# Side-chain substitutions in a minibinder against a Spo0A homolog

The target, a stage 0 sporulation protein A homolog from Eubacteriales, has the sequence: MGQMVIIIDDNEDIANITCELLNTMGYNATSALSGEEGIAKAKAQKPGVILCDIGMPGMNGYDVAKYIRQDDELKDVYLIAISGYSGPRDIKLSIEAGFDKHLIKPLNLDTLKMILDGIFVSP

The starting minibinder, of 91 residues, has the sequence: MSDDFDSDEEREERRLFQKYKEEVKHLIRAFINYIKELMRTADEEQNEAYREFLRIAKELLKAVSKADSYEEFRALIKDFRELRREWRALQ

Predicted starting complex, target first:
């Protein structure tokens, strides 16, 4: 615990509630309402984890992942995709874009907690 | 009248609203589950307060499930925000 999580989701309520609940549970989370904002925050704050909604307008989650993986300072960030769809094509696109994990909406925070605890406690 | 046959836009709006409701419901459930987890090790005075938060959160969950307009749903999101603010103040 103590490493930062950035939550990127264009839905303000979902982003803010998810962020607040993670902080209530003892994580260090902040939110971004667009891919561009998320990348700007990632460059400024060097998070350990980015949780990114795929289906954002404009810069979508695949675009975010590709940018992160090409940035020398951010390329090792743990990337988690959140999608309303989990068919083989969507999972393949997530892997190709550079996501480490693909989660299905609606987000299960217990599942997310387990993943985050594995990342932050990892040797 | 066109309302007898939903337009593609109306169907998509309704679908997005239901998905939005489901996402918020899952977040309320996460809050409920977190409080329940804390209650396993809390003393009785703490649990008295936590039971009130659970009651209100469960009422919100039911109300979100029943909400059939965006205006109604937005009001419930504000109520949930207030509940979380009160929770932080208790800590």
């Amino acid at each position: 615990m103590g490493q930062m999580v950035i939550i990127i989701d264009d839905n303000e309520d979902i982003a803010n509630i998810t962020c607040e609940l993670l902080n209530t549970m003892g994580y260090n989370a902040t939110s971004a309402l667009s891919g561009e904002e998320g990348i700007a925050k990632a460059k400024a704050q060097k998070p350990g984890v980015i949780l990114c909604d795929i289906g954002m307008p404009g810069m979508n989650g695949y675009d975010v992942a590709k940018y992160i993986r090409q940035d020398d300072e951010l390329k090792d960030v743990y990337l988690i995709a959140i999608s309303g769809y989990s068919g083989p094509r969507d999972i393949k696109l997530s892997i190709e874009a550079g996501f480490d994990k693909h989660l299905i909406k609606p987000l299960n925070l217990d599942t997310l907690k387990m993943i985050l605890d594995g990342i932050f406690v990892s040797p | 009248m066109s309302d007898d046959f939903d337009s593609d836009e109306e169907r998509e709006e309704r679908r997005l609203f239901q998905k939005y409701k489901e996402e918020v419901k899952h977040l309320i459930r996460a809050f409920i589950n977190y409080i329940k987890e804390l209650m396993r090790t809390a003393d009785e005075e703490q649990n008295e307060a936590y039971r009130e938060f659970l009651r209100i959160a469960k009422e919100l969950l039911k109300a979100v499930s029943k909400a059939d307009s965006y205006e109604e749903f937005r009001a419930l999101i504000k109520d949930f925000r207030e509940l979380r603010r009160e929770w932080r103040a208790l800590q």

The site is largely helical. The target's I14, I17, L21, M25 and L109 form a hydrophobic surface, bordered by polar N11, D13, N16, E20 and T24 and by a loop carrying K105 and P106. The binder meets it with helices 1 and 3.

All structures and changes in binding described here are computed, not measured. Each candidate is made from, and compared with, the best design so far, called the template.

## 1. F31L

The binder's F31, in helix 1, rests against the target's L21. With F31L in place, the binder is predicted to bind far worse. No reliable bound arrangement emerges, so the new contacts are unknown. Leucine is hydrophobic too, but may lack the ring's reach and breadth. The starting design remains the template.

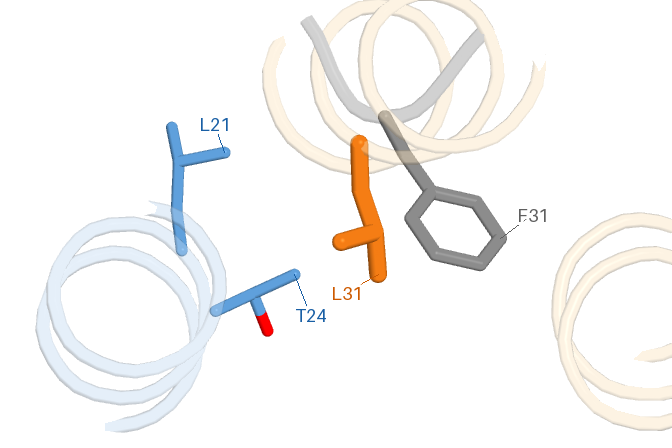
F31L beside the target's L21 and T24, with the old side chain gray, the new one orange and target residues blue. In every panel, a dashed line is a polar contact in that particular model; the discussion ignores those that don't recur across predictions.

## 2. R74K

R74, in binder helix 3, forms a salt bridge with the target's D13. Following R74K, the modelled complex shows improved binding. Lysine keeps the same bridge, so the contacts do not explain the gain, though its smaller charged group may fit more easily. This candidate becomes the template.

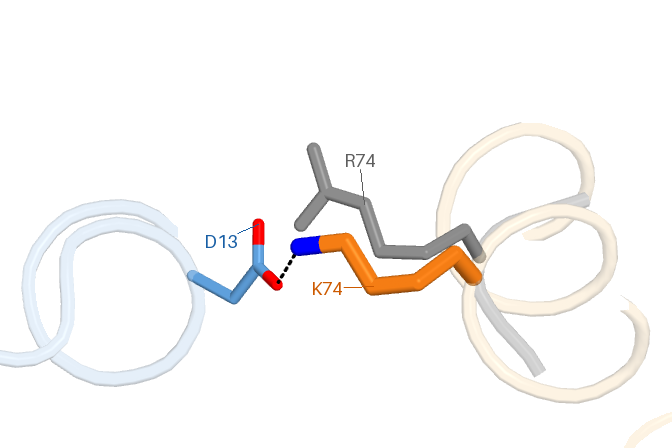
R74K with the target's D13.

## 3. A30G and R84I

A30, in binder helix 1, lies against the target's L109, while R84, in helix 3, contacts the target's I17 and L21 and pairs with its E20. Under A30G and R84I, predicted affinity rises.

G30 only grazes the target's M25 and L109, and I84 retains just the L21 contact. The binder's F80 now reaches L21 too, its R81 settles against the target's N16 and I17, and its E23 loses a salt bridge to the target's K105. Smaller side chains may let the helices seat better on the hydrophobic surface, but neither substitution can be credited alone. Both join R74K in the template.

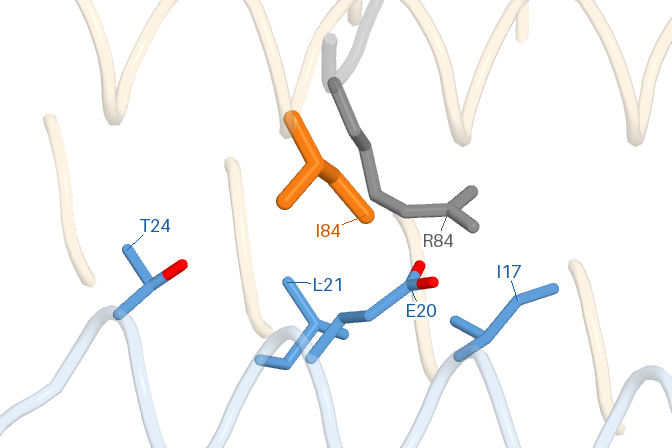
R84I with the target's I17, E20, L21 and T24.

## 4. E22A and R88H

The binder's E22, in helix 1, brushes the target's P106, and its R88, in helix 3, leans on the target's T24. The pair E22A and R88H is judged neutral for predicted binding.

A22 remains marginal, while H88 keeps the T24 contact and adds a hydrogen bond to it. The binder's Y34 loses its bond to the T24 backbone and touches the target's K113. One hydrogen bond may offset the other. The template is unchanged.

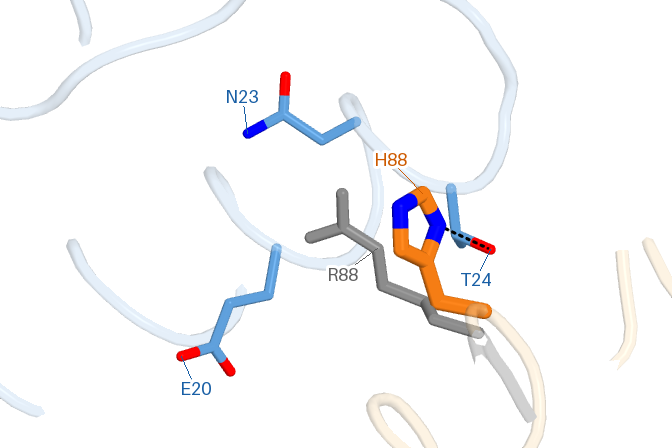
R88H with the target's E20, N23 and T24.

## 5. I77E and R88W

In binder helix 3, I77 sits against the target's D13 and R88 against its T24. For predicted binding, I77E with R88W is strongly detrimental.

E77 touches the target's D13 and I17, bringing two negative charges together, and W88 spreads over the target's N23 and T24. The binder's R85 gains a salt bridge to the target's E20, but its Y34 loses the T24 backbone bond and its R81 leaves the target's N16. Repulsion is the likeliest cause, although tryptophan's bulk may contribute. Neither is kept.

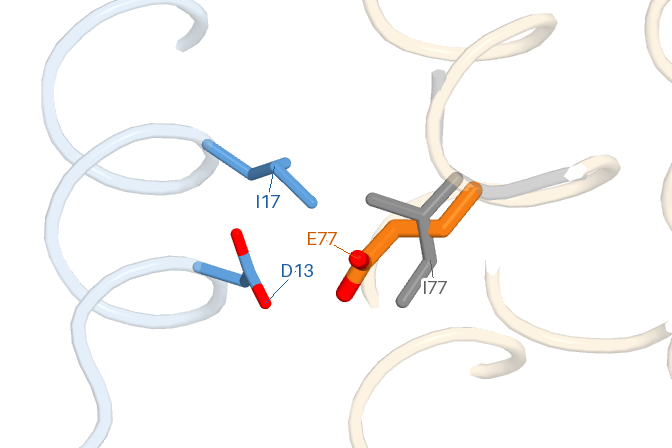
I77E with the target's D13 and I17.

## 6. H26A

H26, in binder helix 1, lies on the target's P106. The prediction for H26A is no real difference in affinity. Alanine still reaches the proline, suggesting that the imidazole ring adds little. The template retains H26.

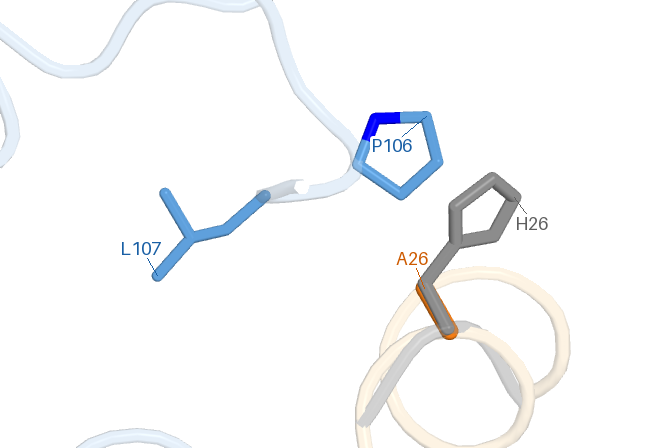
H26A with the target's P106 and L107.

## 7. E23Q

The binder's E23, in helix 1, contacts the target's I14, K105 and P106, and sits near the like charge of its D9. With E23Q in place, the binder is expected to bind about as well as the template. Glutamine removes the charge conflict but keeps only the P106 contact, and these effects may cancel. It is not adopted.

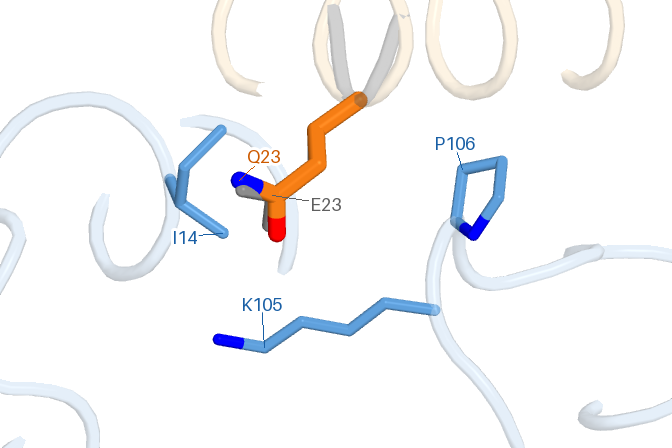
E23Q with the target's I14, K105 and P106.

## 8. E23Q and E45A

Here E23Q, at the binder position facing the target's I14, K105 and P106, is combined with E45A in helix 2, where the glutamate has no lasting target contact. Following both, the complex shows essentially unchanged predicted binding. Q23 again touches only P106, and A45 stays off the interface, which probably explains why it adds nothing. The template stands.

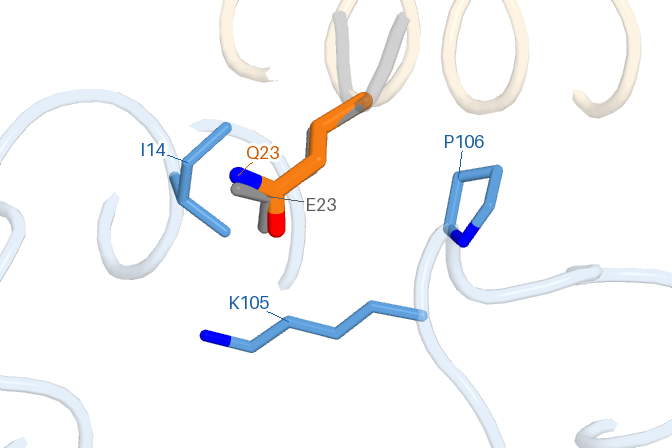
E23Q with the target's I14, K105 and P106.

## 9. L27N and R81L

L27, in binder helix 1, nestles among the target's I17, L21 and L109. R81, in helix 3, lies along the target's N16 and I17 and forms a salt bridge with its E20. Under L27N and R81L, computed affinity falls sharply.

N27 loses L109, and L81 touches N16, I17 and E20 without pairing charges. The binder's R85 and R88 form bridges to E20 instead, while its F80 leaves L21 and its N33 loses a hydrogen bond to the target's D110. Burying a polar amide among hydrophobic side chains is probably costly, though the two effects cannot be separated. Both are discarded.

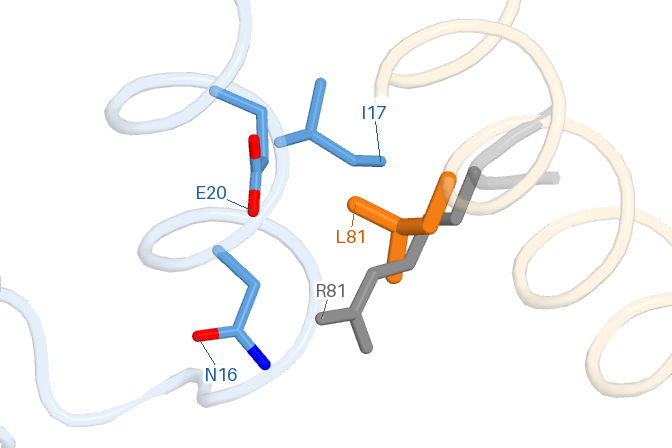
R81L with the target's N16, I17 and E20.

## 10. Y20F

The binder's Y20, in helix 1, covers the target's N11, D13 and I14 and forms hydrogen bonds with N11 and D13. Y20F rates as neutral for modelled binding. Phenylalanine loses the bonds but preserves the packing, so the hydroxyl may gain little from these partners over water. The template keeps tyrosine.

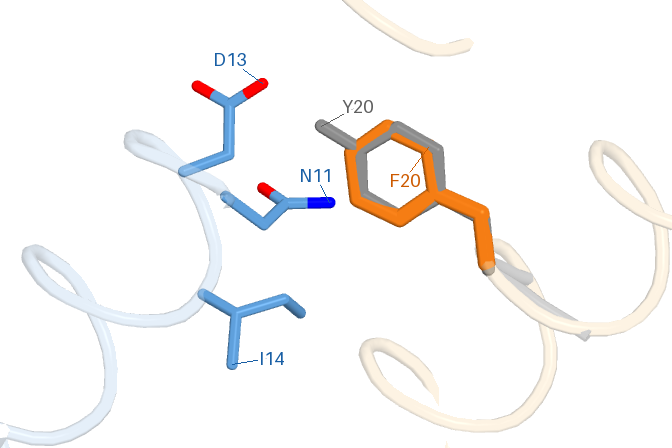
Y20F with the target's N11, D13 and I14.

## 11. E22A and W87F

The binder's E22 skims the target's P106, and its W87, in helix 3, rests on the target's T24. As far as predicted binding goes, E22A with W87F is neutral. A22 stays peripheral and F87 still meets T24, while the binder's Y34 trades its T24 backbone bond for contact with the target's K113. A smaller ring appears sufficient at 87. Neither is carried forward.

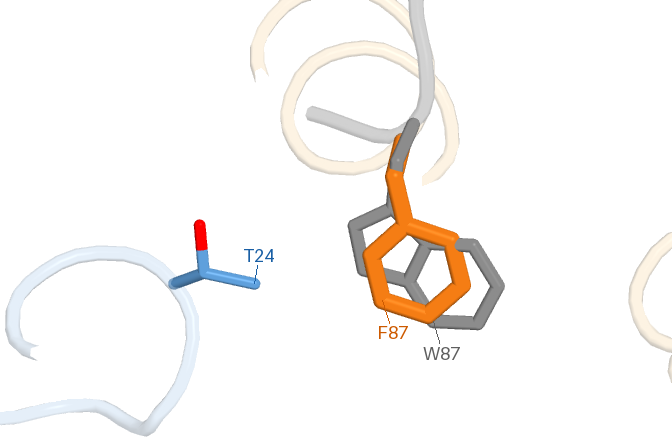
W87F with the target's T24.

## 12. E23Q and R88H

The binder's E23 faces the target's I14, K105 and P106, and its R88 faces the target's T24. Together, E23Q and R88H probably make no real difference to predicted affinity. Q23 retains only P106, H88 bonds to T24, and the binder's Y34 again exchanges its backbone bond for the target's K113. Gains and losses seem to balance, and the template stays.

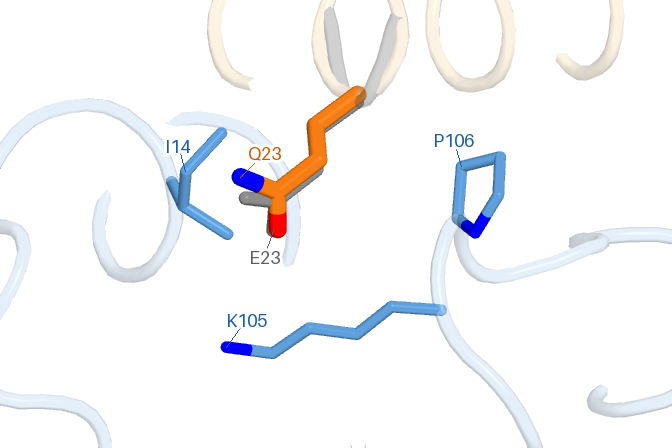
E23Q with the target's I14, K105 and P106.

## 13. E82K

E82 belongs to binder helix 3 but makes no persistent contact with the target. With E82K in place, the binder is predicted to bind much the same. Lysine finds no partner either, so the reversed charge is presumably too distant to matter. It is not retained.

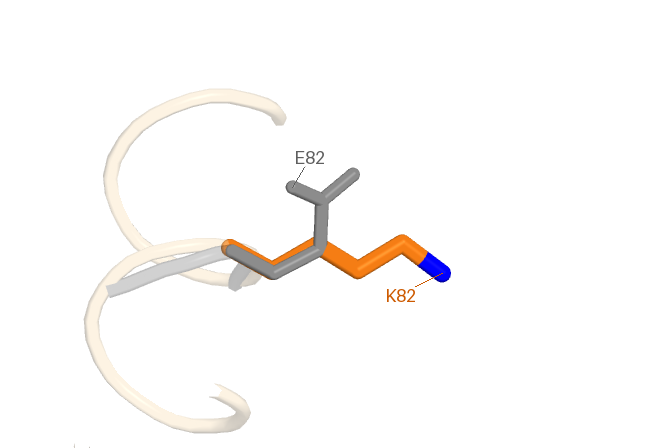
E82K, with no target residue close enough to be drawn.

## 14. G30Y and Y34M

In binder helix 1, G30 lightly touches the target's M25 and L109, while Y34 lies across the target's T24 and M25 and bonds to the T24 backbone. Following G30Y and Y34M, the complex shows severely impaired predicted binding.

Y30 presses on the target's M25, L109 and D110, while M34 scarcely reaches T24. The binder's N33 loses its bond to D110, its E23 leaves the target's P106 and D9 to pair with K105, and its R88 gains the target's N23. A large ring at 30 may displace the helix, and losing the ring at 34 may compound this. The template is preserved.

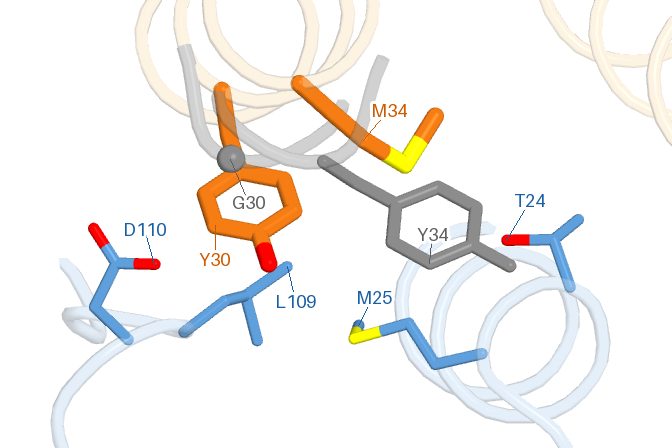
G30Y and Y34M with the target's T24, M25, L109 and D110.

## 15. R88H

The binder's R88, which rests on the target's T24, is now changed alone. Under R88H, computed affinity barely moves. H88 gains a hydrogen bond to T24 as the binder's Y34 loses its own, supporting the idea of an even exchange. Arginine stays in the template.

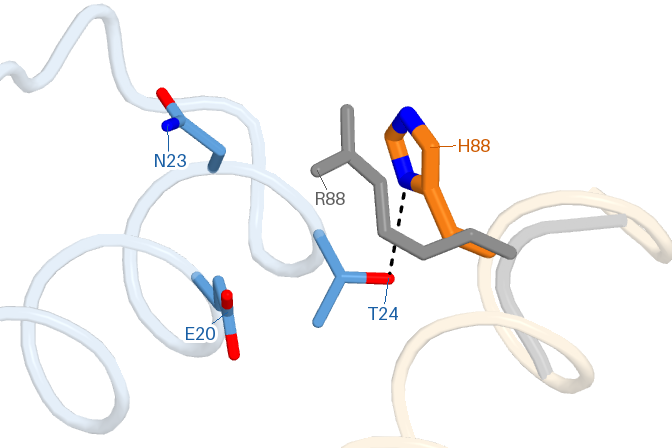
R88H with the target's E20, N23 and T24.

## 16. Y34A and R81K

The binder's Y34 covers the target's T24 and M25 and bonds to the T24 backbone. The binder's R81 contacts the target's N16 and I17 and pairs with its E20. Y34A with R81K counts as a loss for predicted binding.

A34 makes only faint contact with M25. K81 keeps I17 but turns from N16 and E20 to form a salt bridge with the target's D13, and the binder's E23 withdraws from the target's D9 and I14. Other candidates tolerate losing the Y34 hydrogen bond, so the missing ring or the redirected charge is the likelier cause. Neither is kept.

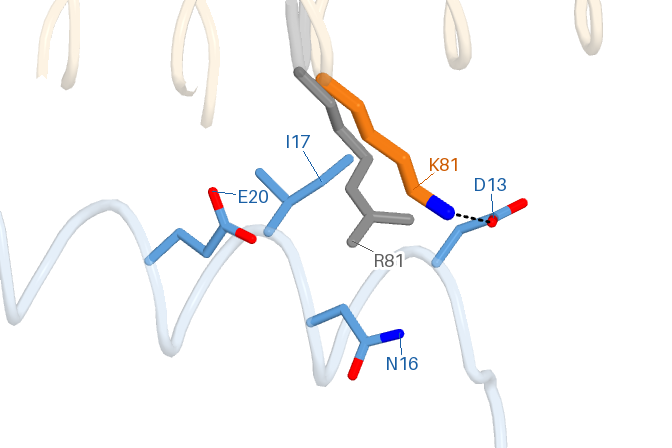
R81K with the target's D13, N16, I17 and E20.

## The best design and what the target favors

The best design is candidate 3, carrying A30G, R74K and R84I: MSDDFDSDEEREERRLFQKYKEEVKHLIRGFINYIKELMRTADEEQNEAYREFLRIAKELLKAVSKADSYEEFKALIKDFRELIREWRALQ

It is predicted to bind far better than the starting design, and its interface is modelled with confidence.

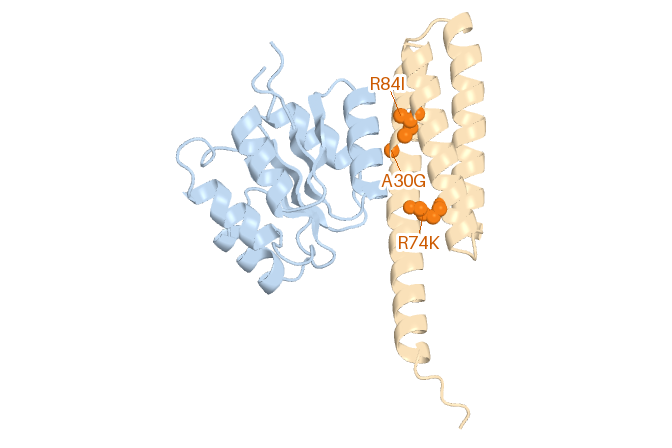
The whole final complex, with the target pale blue, the binder pale orange and side chains that differ from the start as orange spheres.

The predictions favor hydrophobic cover for the target's I17, L21 and L109, supplied by the binder's L27, F31, F80 and I84. The clearest evidence is for F31, where even leucine fares badly. Along the polar border, they favor lysine over arginine at binder position 74, opposite the target's D13. Paired substitutions suggest, less firmly, a very small residue at 30, an uncharged one at 77, a ring at 34 over the target's T24 and M25, and arginine at 81 near its E20.

Binder positions 20, 22, 23, 26, 45, 82 and 87 tolerate the replacements tried, as 88 does histidine, and hydrogen bonds at the rim appear exchangeable. The predictions argue for avoiding a smaller side chain at 31 and, with the caution due to paired changes, a polar residue at 27, bulk at 30, loss of the ring at 34 and a negative charge facing the target's D13.